Mutating a nanobody against an AfsR/SARP family regulator

The target was an AfsR/SARP family transcriptional regulator from Bacillaceae, possibly a single domain of it: MKWRTSKAKELFAYMLEHKNEMIYRDTILELFWPESDIDKAPKQLYTAIYTIRKTLKNYGVEGVGISSTLLSSGYKLVVENIVVDVEQWLSPPI

The starting nanobody, numbered sequentially along its chain, was: QVQLVESGGGLVQAGGSLRLSCAASGRTVRIEDMGWFRQAPGKERDIVAAIEWRDGYTYYADSVKGRFTISRDNAKNTVYLQMNSLKPEDTAVYYCNAYVIPLSTGSATFSWGQGTQVTVSS

Predicted starting complex, target first:
């Protein structure tokens, strides 16, 4: 699977490790953009989320999506009854 | 099938204001977020602002922060972009975007408006 940016791929790998679990927005920002300006980091997060969603759609991956959560200001990678192919989805380009 | 209908574009002098609107209509869907992208000639389409539909969390491009405000009306499935202190570099086609989940069968997908021209003259 070809990823437009390494940041989007790394975030997807993290969310996949925590599939179907809520992850706080602030946790993601701290892990992936710890030195970014507080004013710039939210947009960088949105861009990464958008890239993940677009990549999954472009490769026809069904039963996987990123949903926002109302009560906890965070995201969940929702994985429905499918076989997770970590090797195919996260393989580095060679 | 979700349709996005944009309005509010036009010609304005630098320092002026415009308000864009985008209403989502069509099949019953769950909106995850909505937002605005823009594309100037010869450039890629780029994020301007977005809003998470359920909790209202907002994202802004650095170049528009403090000048533009995104807001939503959940009852009308409508997103707004208030554009203040407009500059010539804000000149672009502005596209409404939504990430939606059909309530029937189907996968989550993006929907795009046809775009509305915003031209800011000096």
């Amino acid at each position: 699977m070809k990823w437009r940016t390494s940041k989007a791929k790394e975030l997807f790998a993290y969310m996949l490790e925590h599939k179907n679990e809520m992850i706080y927005r602030d946790t993601i920002l701290e892990l992936f953009w710890p030195e970014s300006d507080i004013d710039k980091a939210p947009k960088q997060l949105y861009t990464a989320i958008y890239t993940i969603r677009k990549t999954l759609k472009n490769y026809g991956v069904e039963g996987v999506g990123i949903s926002s959560t109302l009560l906890s200001s965070g995201y969940k990678l929702v994985v429905e009854n499918i076989v997770v192919d970590v090797e195919q989805w996260l393989s580095p380009p060679i | 099938q979700v349709q996005l209908v944009e309005s509010g574009g036009g010609l304005v002098q630098a320092g002026g204001s415009l308000r864009l609107s985008c209403a989502a209509s069509g099949r019953t869907v769950r909106i995850e977020d909505m937002g605005w992208f823009r594309q100037a000639p010869g450039k890629e389409r780029d994020i301007v602002a977005a809003i998470e539909w359920r909790d209202g969390y907002t994202y802004y491009a650095d170049s528009v922060k403090g000048r533009f405000t995104i807001s939503r009306d959940n009852a009308k499935n409508t997103v707004y972009l208030q554009m203040n202190s407009l500059k010539p570099e804000d000149t672009a086609v502005y596209y409404c975007n939504a990430y939606v989940i059909p309530l029937s069968t189907g996968s989550a997908t993006f929907s795009w408006g046809q775009g509305t021209q915003v031209t800011v003259s000096s």

All structures and effects on binding came from computation, so they are presumably sensible estimates, but none was measured.

1. The first variant changed Thr109 to Ser in the nanobody's CDR3, and predicted binding was essentially unchanged. Threonine only grazed the target's Lys57, and serine did the same. The methyl group that distinguishes them seemed to matter little here, and the starting nanobody remained the working design.

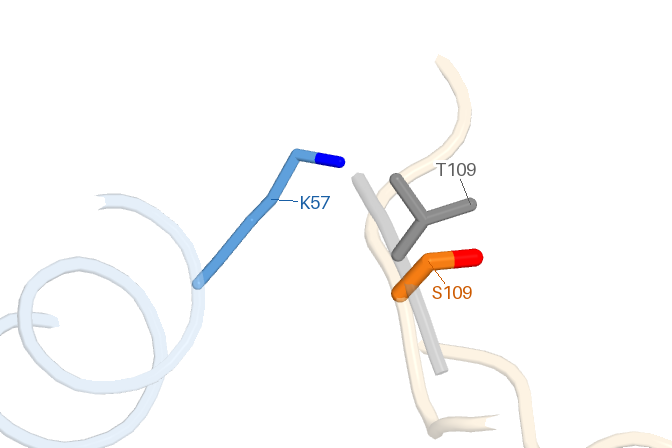
Thr109 to Ser, with the old side chain in gray, the new one in orange and the target's Lys57 in blue. Only one of the repeated predictions is pictured each time, with dashes for its possible hydrogen bonds; the discussion ignores those that don't recur across predictions.

2. Mutating Asp55 to Asn in CDR2 left predicted binding about the same. Aspartate had formed a salt bridge with the target's Arg25, whereas the neutral asparagine hydrogen-bonded to the backbone of target Thr69. Meanwhile, the nanobody's Glu52 took up a salt bridge with Arg25, and its Asp33 settled against target Tyr46. These gains may have offset the loss. The mutation was not kept.

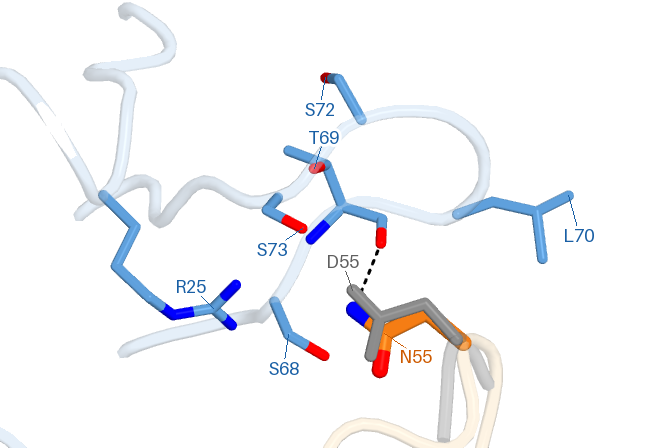
Asp55 to Asn, with target residues including Arg25, Thr69 and Ser73.

3. Arg54 to Ala and Tyr59 to Phe in CDR2 came together with Ser107 to Arg in CDR3, and predicted binding was improved. Ala54 gave up hydrogen bonds to the target's Ser67 and Ser68 backbone but still touched Leu70. Phe59 kept the ring against target Pro42 and Tyr46, losing the hydrogen bond to Tyr75. Where serine had hardly reached the target's Glu62, the long, positive Arg107 lay against it and formed salt bridges with Glu62 and Glu80. The nanobody's Glu52 also paired with target Arg25.

The new charge pairs plausibly outweighed the lost hydrogen bonds, though no mutation could be credited alone. All three entered the working design.

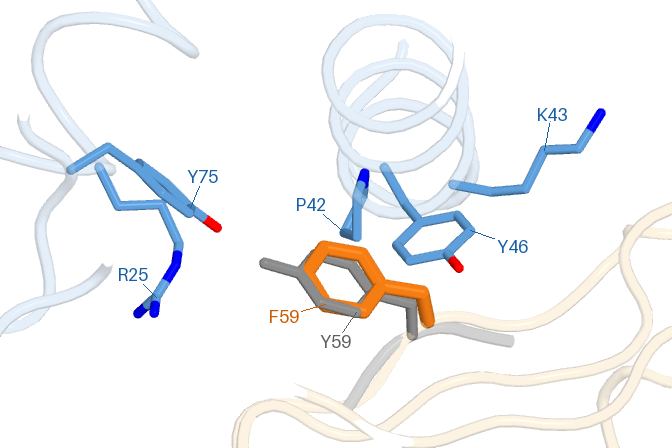
Tyr59 to Phe, with target residues including Pro42, Tyr46 and Tyr75.

4. Ala108 to Gly, in CDR3, was predicted to boost binding. Neither residue made a lasting contact with the target, and the salt bridge between nanobody Glu52 and target Arg25 disappeared, so the contacts did not explain the gain. Glycine may have let the loop bend more comfortably beside Arg107. The mutation was carried forward in the working design.

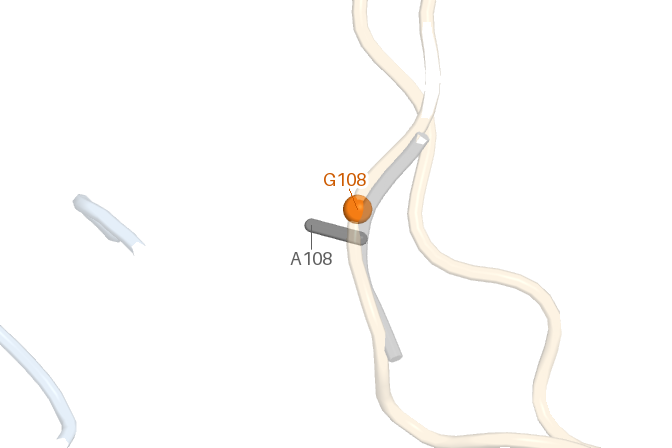
Ala108 to Gly, with no target residue near enough to be drawn.

5. With Tyr57 to Gly in CDR2, predicted binding was greatly reduced. The tyrosine had rested against the target's Arg25 and Pro42, and a broad ring is well suited to covering both an arginine and a proline. Glycine offered no side chain in its place, and the variant could not be reliably positioned on the target. The working design kept Tyr57.

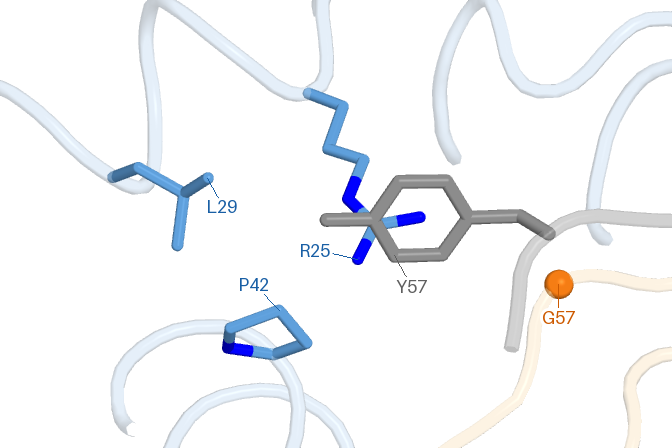
Tyr57 to Gly, beside the target's Arg25, Leu29 and Pro42.

6. Changing Gly106 to Asn in CDR3 made no appreciable difference to predicted binding. Glycine had brushed the target's Glu80, and asparagine made only glancing contact with Val78 and Glu80. There appeared to be room for a side chain but little for this one to grip, and the working design stayed as it was.

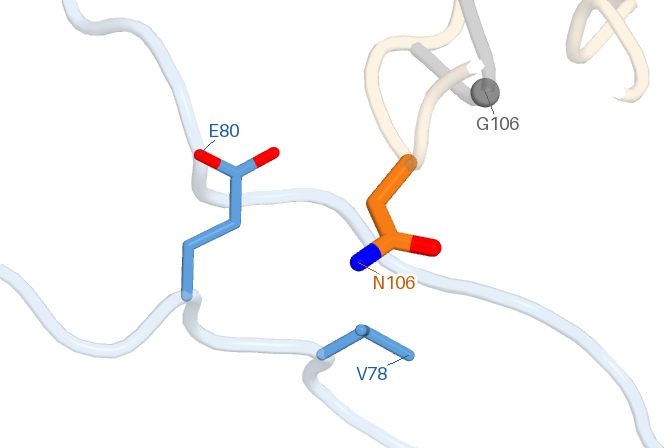
Gly106 to Asn, near the target's Val78 and Glu80.

7. Phe110 to Ile, also in CDR3, was predicted to diminish binding sharply. The phenyl ring had nestled against the target's Tyr50, Arg53 and Lys54, and with isoleucine no dependable arrangement of the complex emerged. Because isoleucine is also hydrophobic, the result suggested that the ring's reach or flat shape mattered. Phe110 was retained.

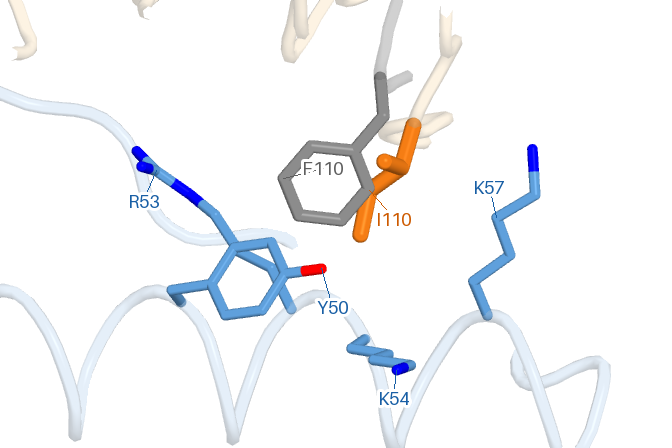
Phe110 to Ile, with the target's Tyr50, Arg53, Lys54 and Lys57.

8. This variant combined Tyr57 to Asp in CDR2 with Tyr99 to Phe and Arg107 to Pro in CDR3, and predicted binding fell steeply. In the working design, Tyr57 covered the target's Arg25 and Pro42, Tyr99 leaned on target Arg53, and Arg107 paired with target Glu62 and Glu80. Losing a ring, a hydroxyl or a positive charge could each have hurt, as could proline's rigid backbone. The new contacts were too uncertain to tell, and the variant was set aside.

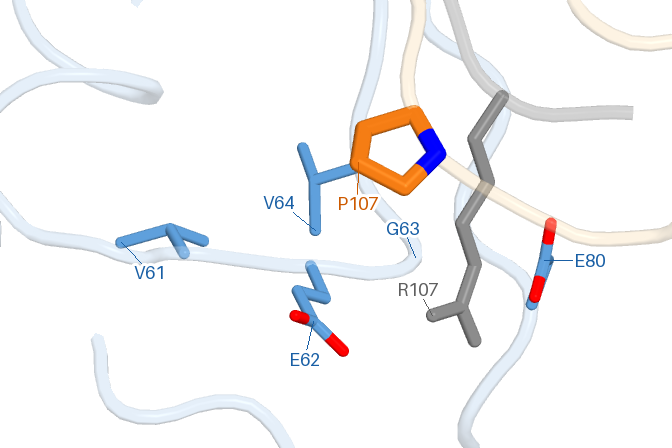
Arg107 to Pro, overlaid on the earlier design's pose, with target residues including Glu62, Gly63 and Glu80.

9. Mutating Glu32 to Thr in CDR1 strongly reduced predicted binding. Glutamate had lain against Ser67 on a target strand, hydrogen-bonding to Ser67, Ser68 and the backbone of Ser68. Threonine is shorter and has no carboxylate, so it probably could not span that network, although the variant gave no trustworthy structure to check. Glu32 stayed.

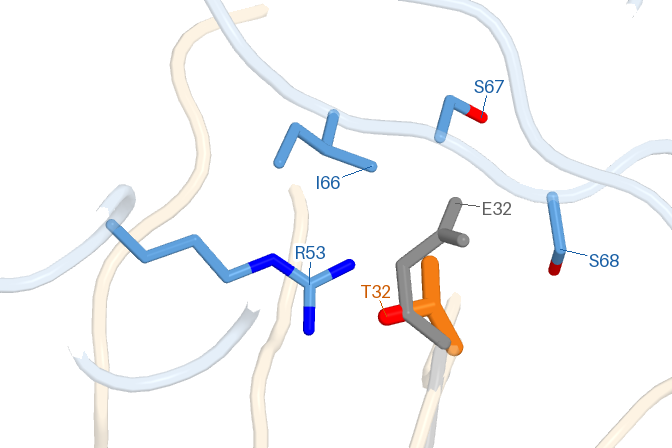
Glu32 to Thr, placed on the earlier design's pose, with the target's Arg53, Ile66, Ser67 and Ser68.

10. Asp55 to Gln and Tyr57 to Thr in CDR2, joined by Tyr99 to Trp in CDR3, were predicted to diminish binding greatly. Asp55 had paired with the target's Arg25 and hydrogen-bonded to its Ser73, while the tyrosines had covered target Arg25, Pro42 and Arg53. How the variant would sit was unclear. Losing the ring at 57 may have been enough, as in variant 5, but the missing charge or bulkier tryptophan could also have contributed. None was adopted.

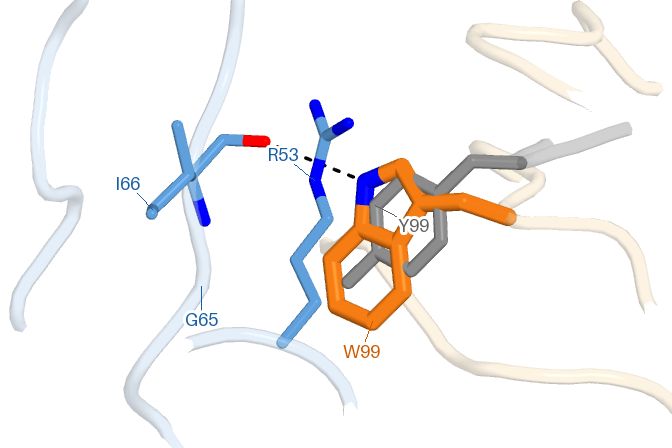
Tyr99 to Trp, with the target's Arg53, Gly65 and Ile66.

11. Within CDR3, Ile101 to Tyr, Arg107 to Lys and Phe110 to Tyr together reduced predicted binding. Position 101 stayed peripheral, skimming the target's Gly65 instead of Ser67. Lys107 touched target Glu62 but, despite its charge, lacked arginine's salt bridges to Glu62 and Glu80. Tyr110 remained against target Tyr50 and Arg53 and added a hydrogen bond to Arg53, but lost Lys54. The missing salt bridges and packing were plausible causes, though their effects could not be separated. The working design stood.

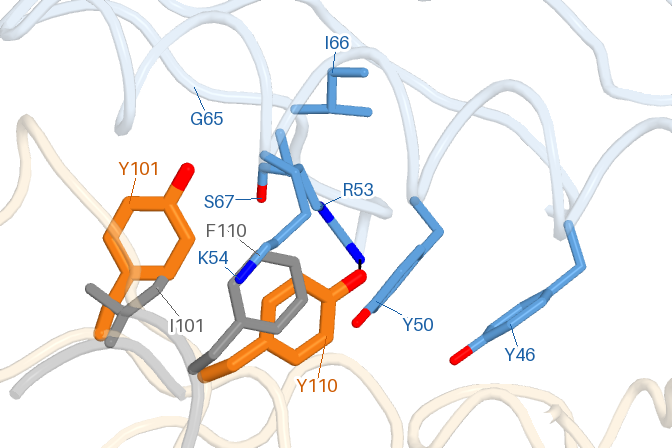
Phe110 to Tyr and Ile101 to Tyr, with target residues including Tyr50, Arg53, Lys54, Gly65 and Ser67.

12. Tyr57 to Asp was then tried alone in CDR2, and predicted binding was greatly reduced. An acid near the target's Arg25 could in principle form a salt bridge, but no convincing complex was obtained. Together with the glycine result, this suggested that the ring's coverage of target Arg25 and Pro42 was what counted. The mutation was discarded, and its effect was large enough to have accounted for variant 8.

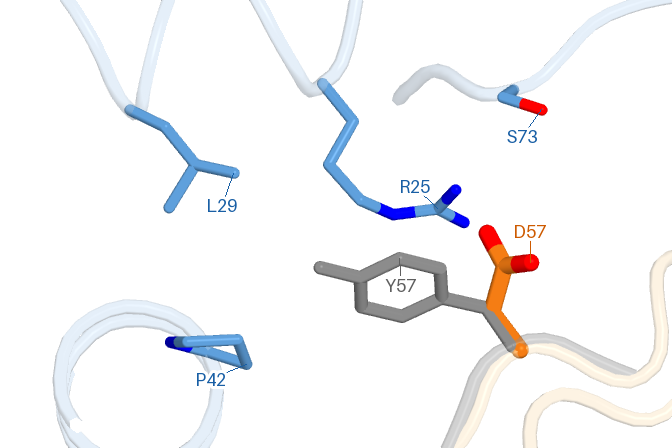
Tyr57 to Asp, overlaid on the earlier design's pose, with the target's Arg25, Leu29, Pro42 and Ser73.

13. Combining Phe59 to Asn in CDR2 with Tyr99 to Ser and Phe110 to Asn in CDR3 caused a large drop in predicted binding. Phe59 had sat against the target's Pro42 and Tyr46, and the CDR3 rings against its Tyr50, Arg53 and Lys54. Small polar side chains presumably left much of this helical surface uncovered, but the variant's placement was unresolved and no single mutation could be blamed. All three rings were kept.

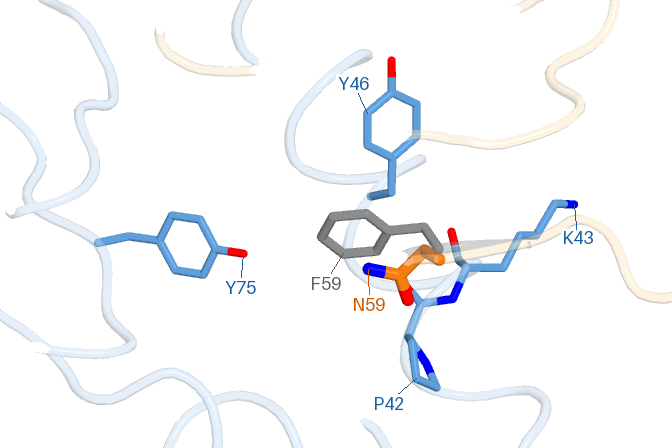
Phe59 to Asn, set onto the earlier design's pose, with the target's Pro42, Lys43, Tyr46 and Tyr75.

14. A variant carrying Arg30 to His in CDR1, Phe59 to Gly in CDR2 and Tyr99 to Met in CDR3 was predicted to bind far more weakly. Arg30 had only skirted the target's Ser67 and Ser68, so the loss of ring packing on target Pro42, Tyr46 and Arg53 seemed the likelier cause. That inference rested on the old contacts, since the new ones could not be established. The variant was dropped.

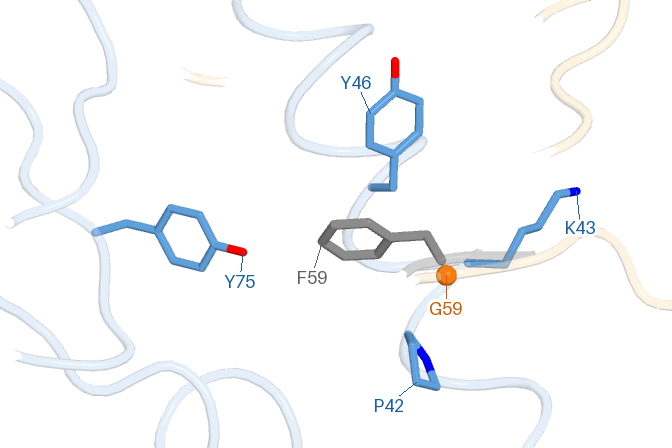
Phe59 to Gly, overlaid on the earlier design's pose, with the target's Pro42, Lys43, Tyr46 and Tyr75.

15. Glu52 to Asp and Phe59 to Val in CDR2, with Arg107 to Asn in CDR3, sharply reduced predicted binding. Glu52 had touched and hydrogen-bonded to the target's Tyr75, whereas the shorter Asp52 formed a salt bridge with target Arg25 and a hydrogen bond to Ser68. Val59 met target Pro42, Lys43 and Tyr46. Asn107 traded the salt bridges to target Glu62 and Glu80 for a hydrogen bond to the Gly63 backbone.

In the nanobody's framework, Phe37 lost contact with target Tyr46, and Lys65 lost its salt bridge to target Asp39. The new contacts apparently did not make up for the old, and none of the mutations was carried forward.

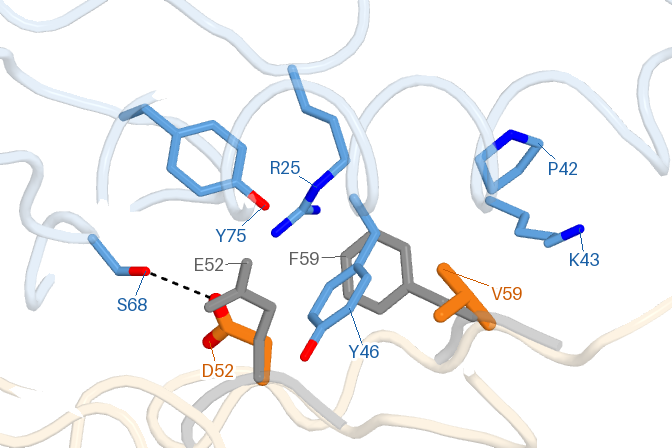
Phe59 to Val and Glu52 to Asp, with target residues including Arg25, Pro42, Tyr46, Ser68 and Tyr75.

16. On its own, Phe59 to Leu in CDR2 was predicted to diminish binding severely. Leucine preserved hydrophobic character, yet the nanobody no longer had a well-defined position on the target. The target's Pro42 and Tyr46 probably favored a flat aromatic face, which tyrosine and phenylalanine supplied and asparagine, glycine, valine and leucine did not. Phe59 remained.

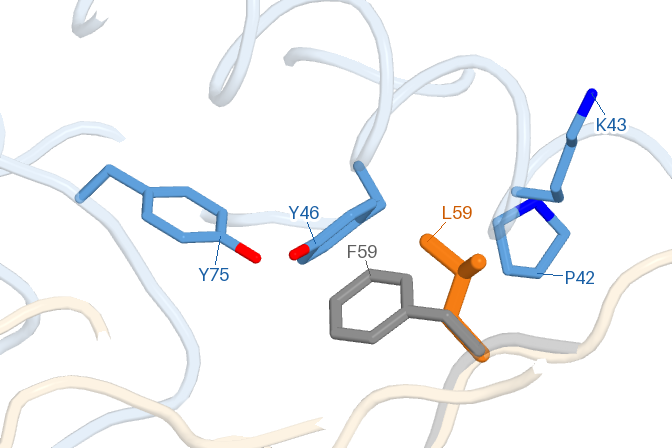
Phe59 to Leu, placed on the earlier design's pose, with the target's Pro42, Lys43, Tyr46 and Tyr75.

17. With Phe110 to Lys in CDR3, predicted binding was greatly reduced. The mutation removed the ring from the target's Tyr50, Arg53 and Lys54 and would have put a positive charge beside two others. No reliable structure was available to show repulsion, and the isoleucine result suggested that losing the ring could suffice. The working design kept Phe110.

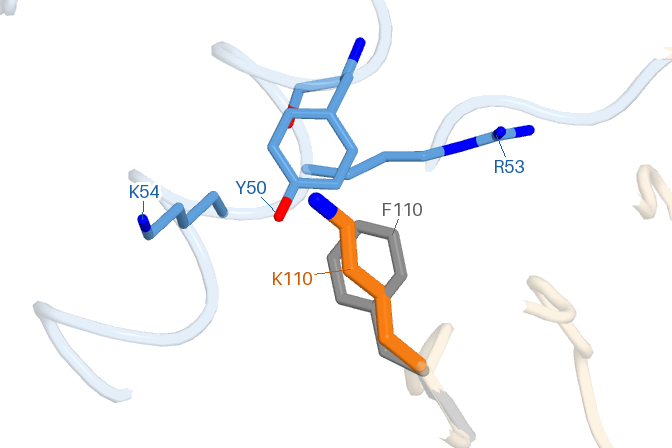
Phe110 to Lys, with the target's Tyr50, Arg53 and Lys54.

The best design overall was variant 4, which carried Arg54 to Ala, Tyr59 to Phe, Ser107 to Arg and Ala108 to Gly. Its predicted binding was greatly improved over the start, and its interface was modelled with moderate confidence.

Its sequence was: QVQLVESGGGLVQAGGSLRLSCAASGRTVRIEDMGWFRQAPGKERDIVAAIEWADGYTFYADSVKGRFTISRDNAKNTVYLQMNSLKPEDTAVYYCNAYVIPLSTGRGTFSWGQGTQVTVSS

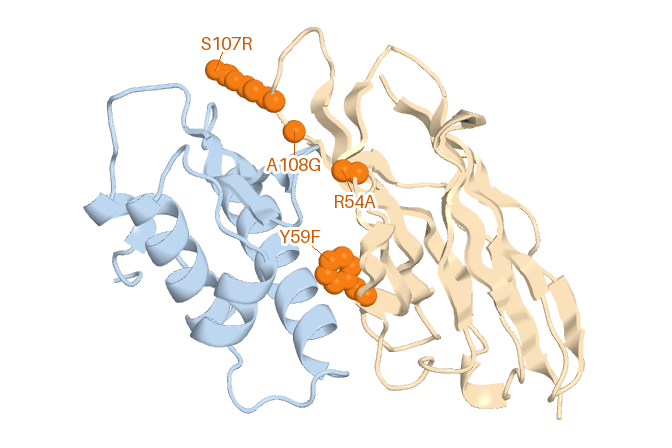
The whole final complex, with the target in pale blue, the nanobody in pale orange and the side chains that differ from the start as orange spheres.

Against this target, the predictions favored aromatic rings on the helical surface: nanobody Tyr57 on target Arg25 and Pro42, Phe59 on target Pro42 and Tyr46, and Phe110 on target Tyr50, Arg53 and Lys54. They also favored long polar side chains, namely Glu32 reaching the target's Ser67 and Ser68 and, on evidence from combined mutations only, Arg107 pairing with target Glu62 and Glu80. Glycine was preferred to alanine at 108, despite making no steady contact.

The nanobody's Glu52 and Tyr99 contacted target Tyr75 and Arg53, respectively, but were never mutated alone. Its Asp33, Ala50 and framework contacts, including Phe37, Glu44, Ile47 and Lys65, went untested, while positions 55, 106 and 109 each tolerated a small polar substitution. The predictions argued most clearly against shortening Glu32 to threonine and against replacing the rings at 57, 59 or 110 with small, charged or merely aliphatic side chains.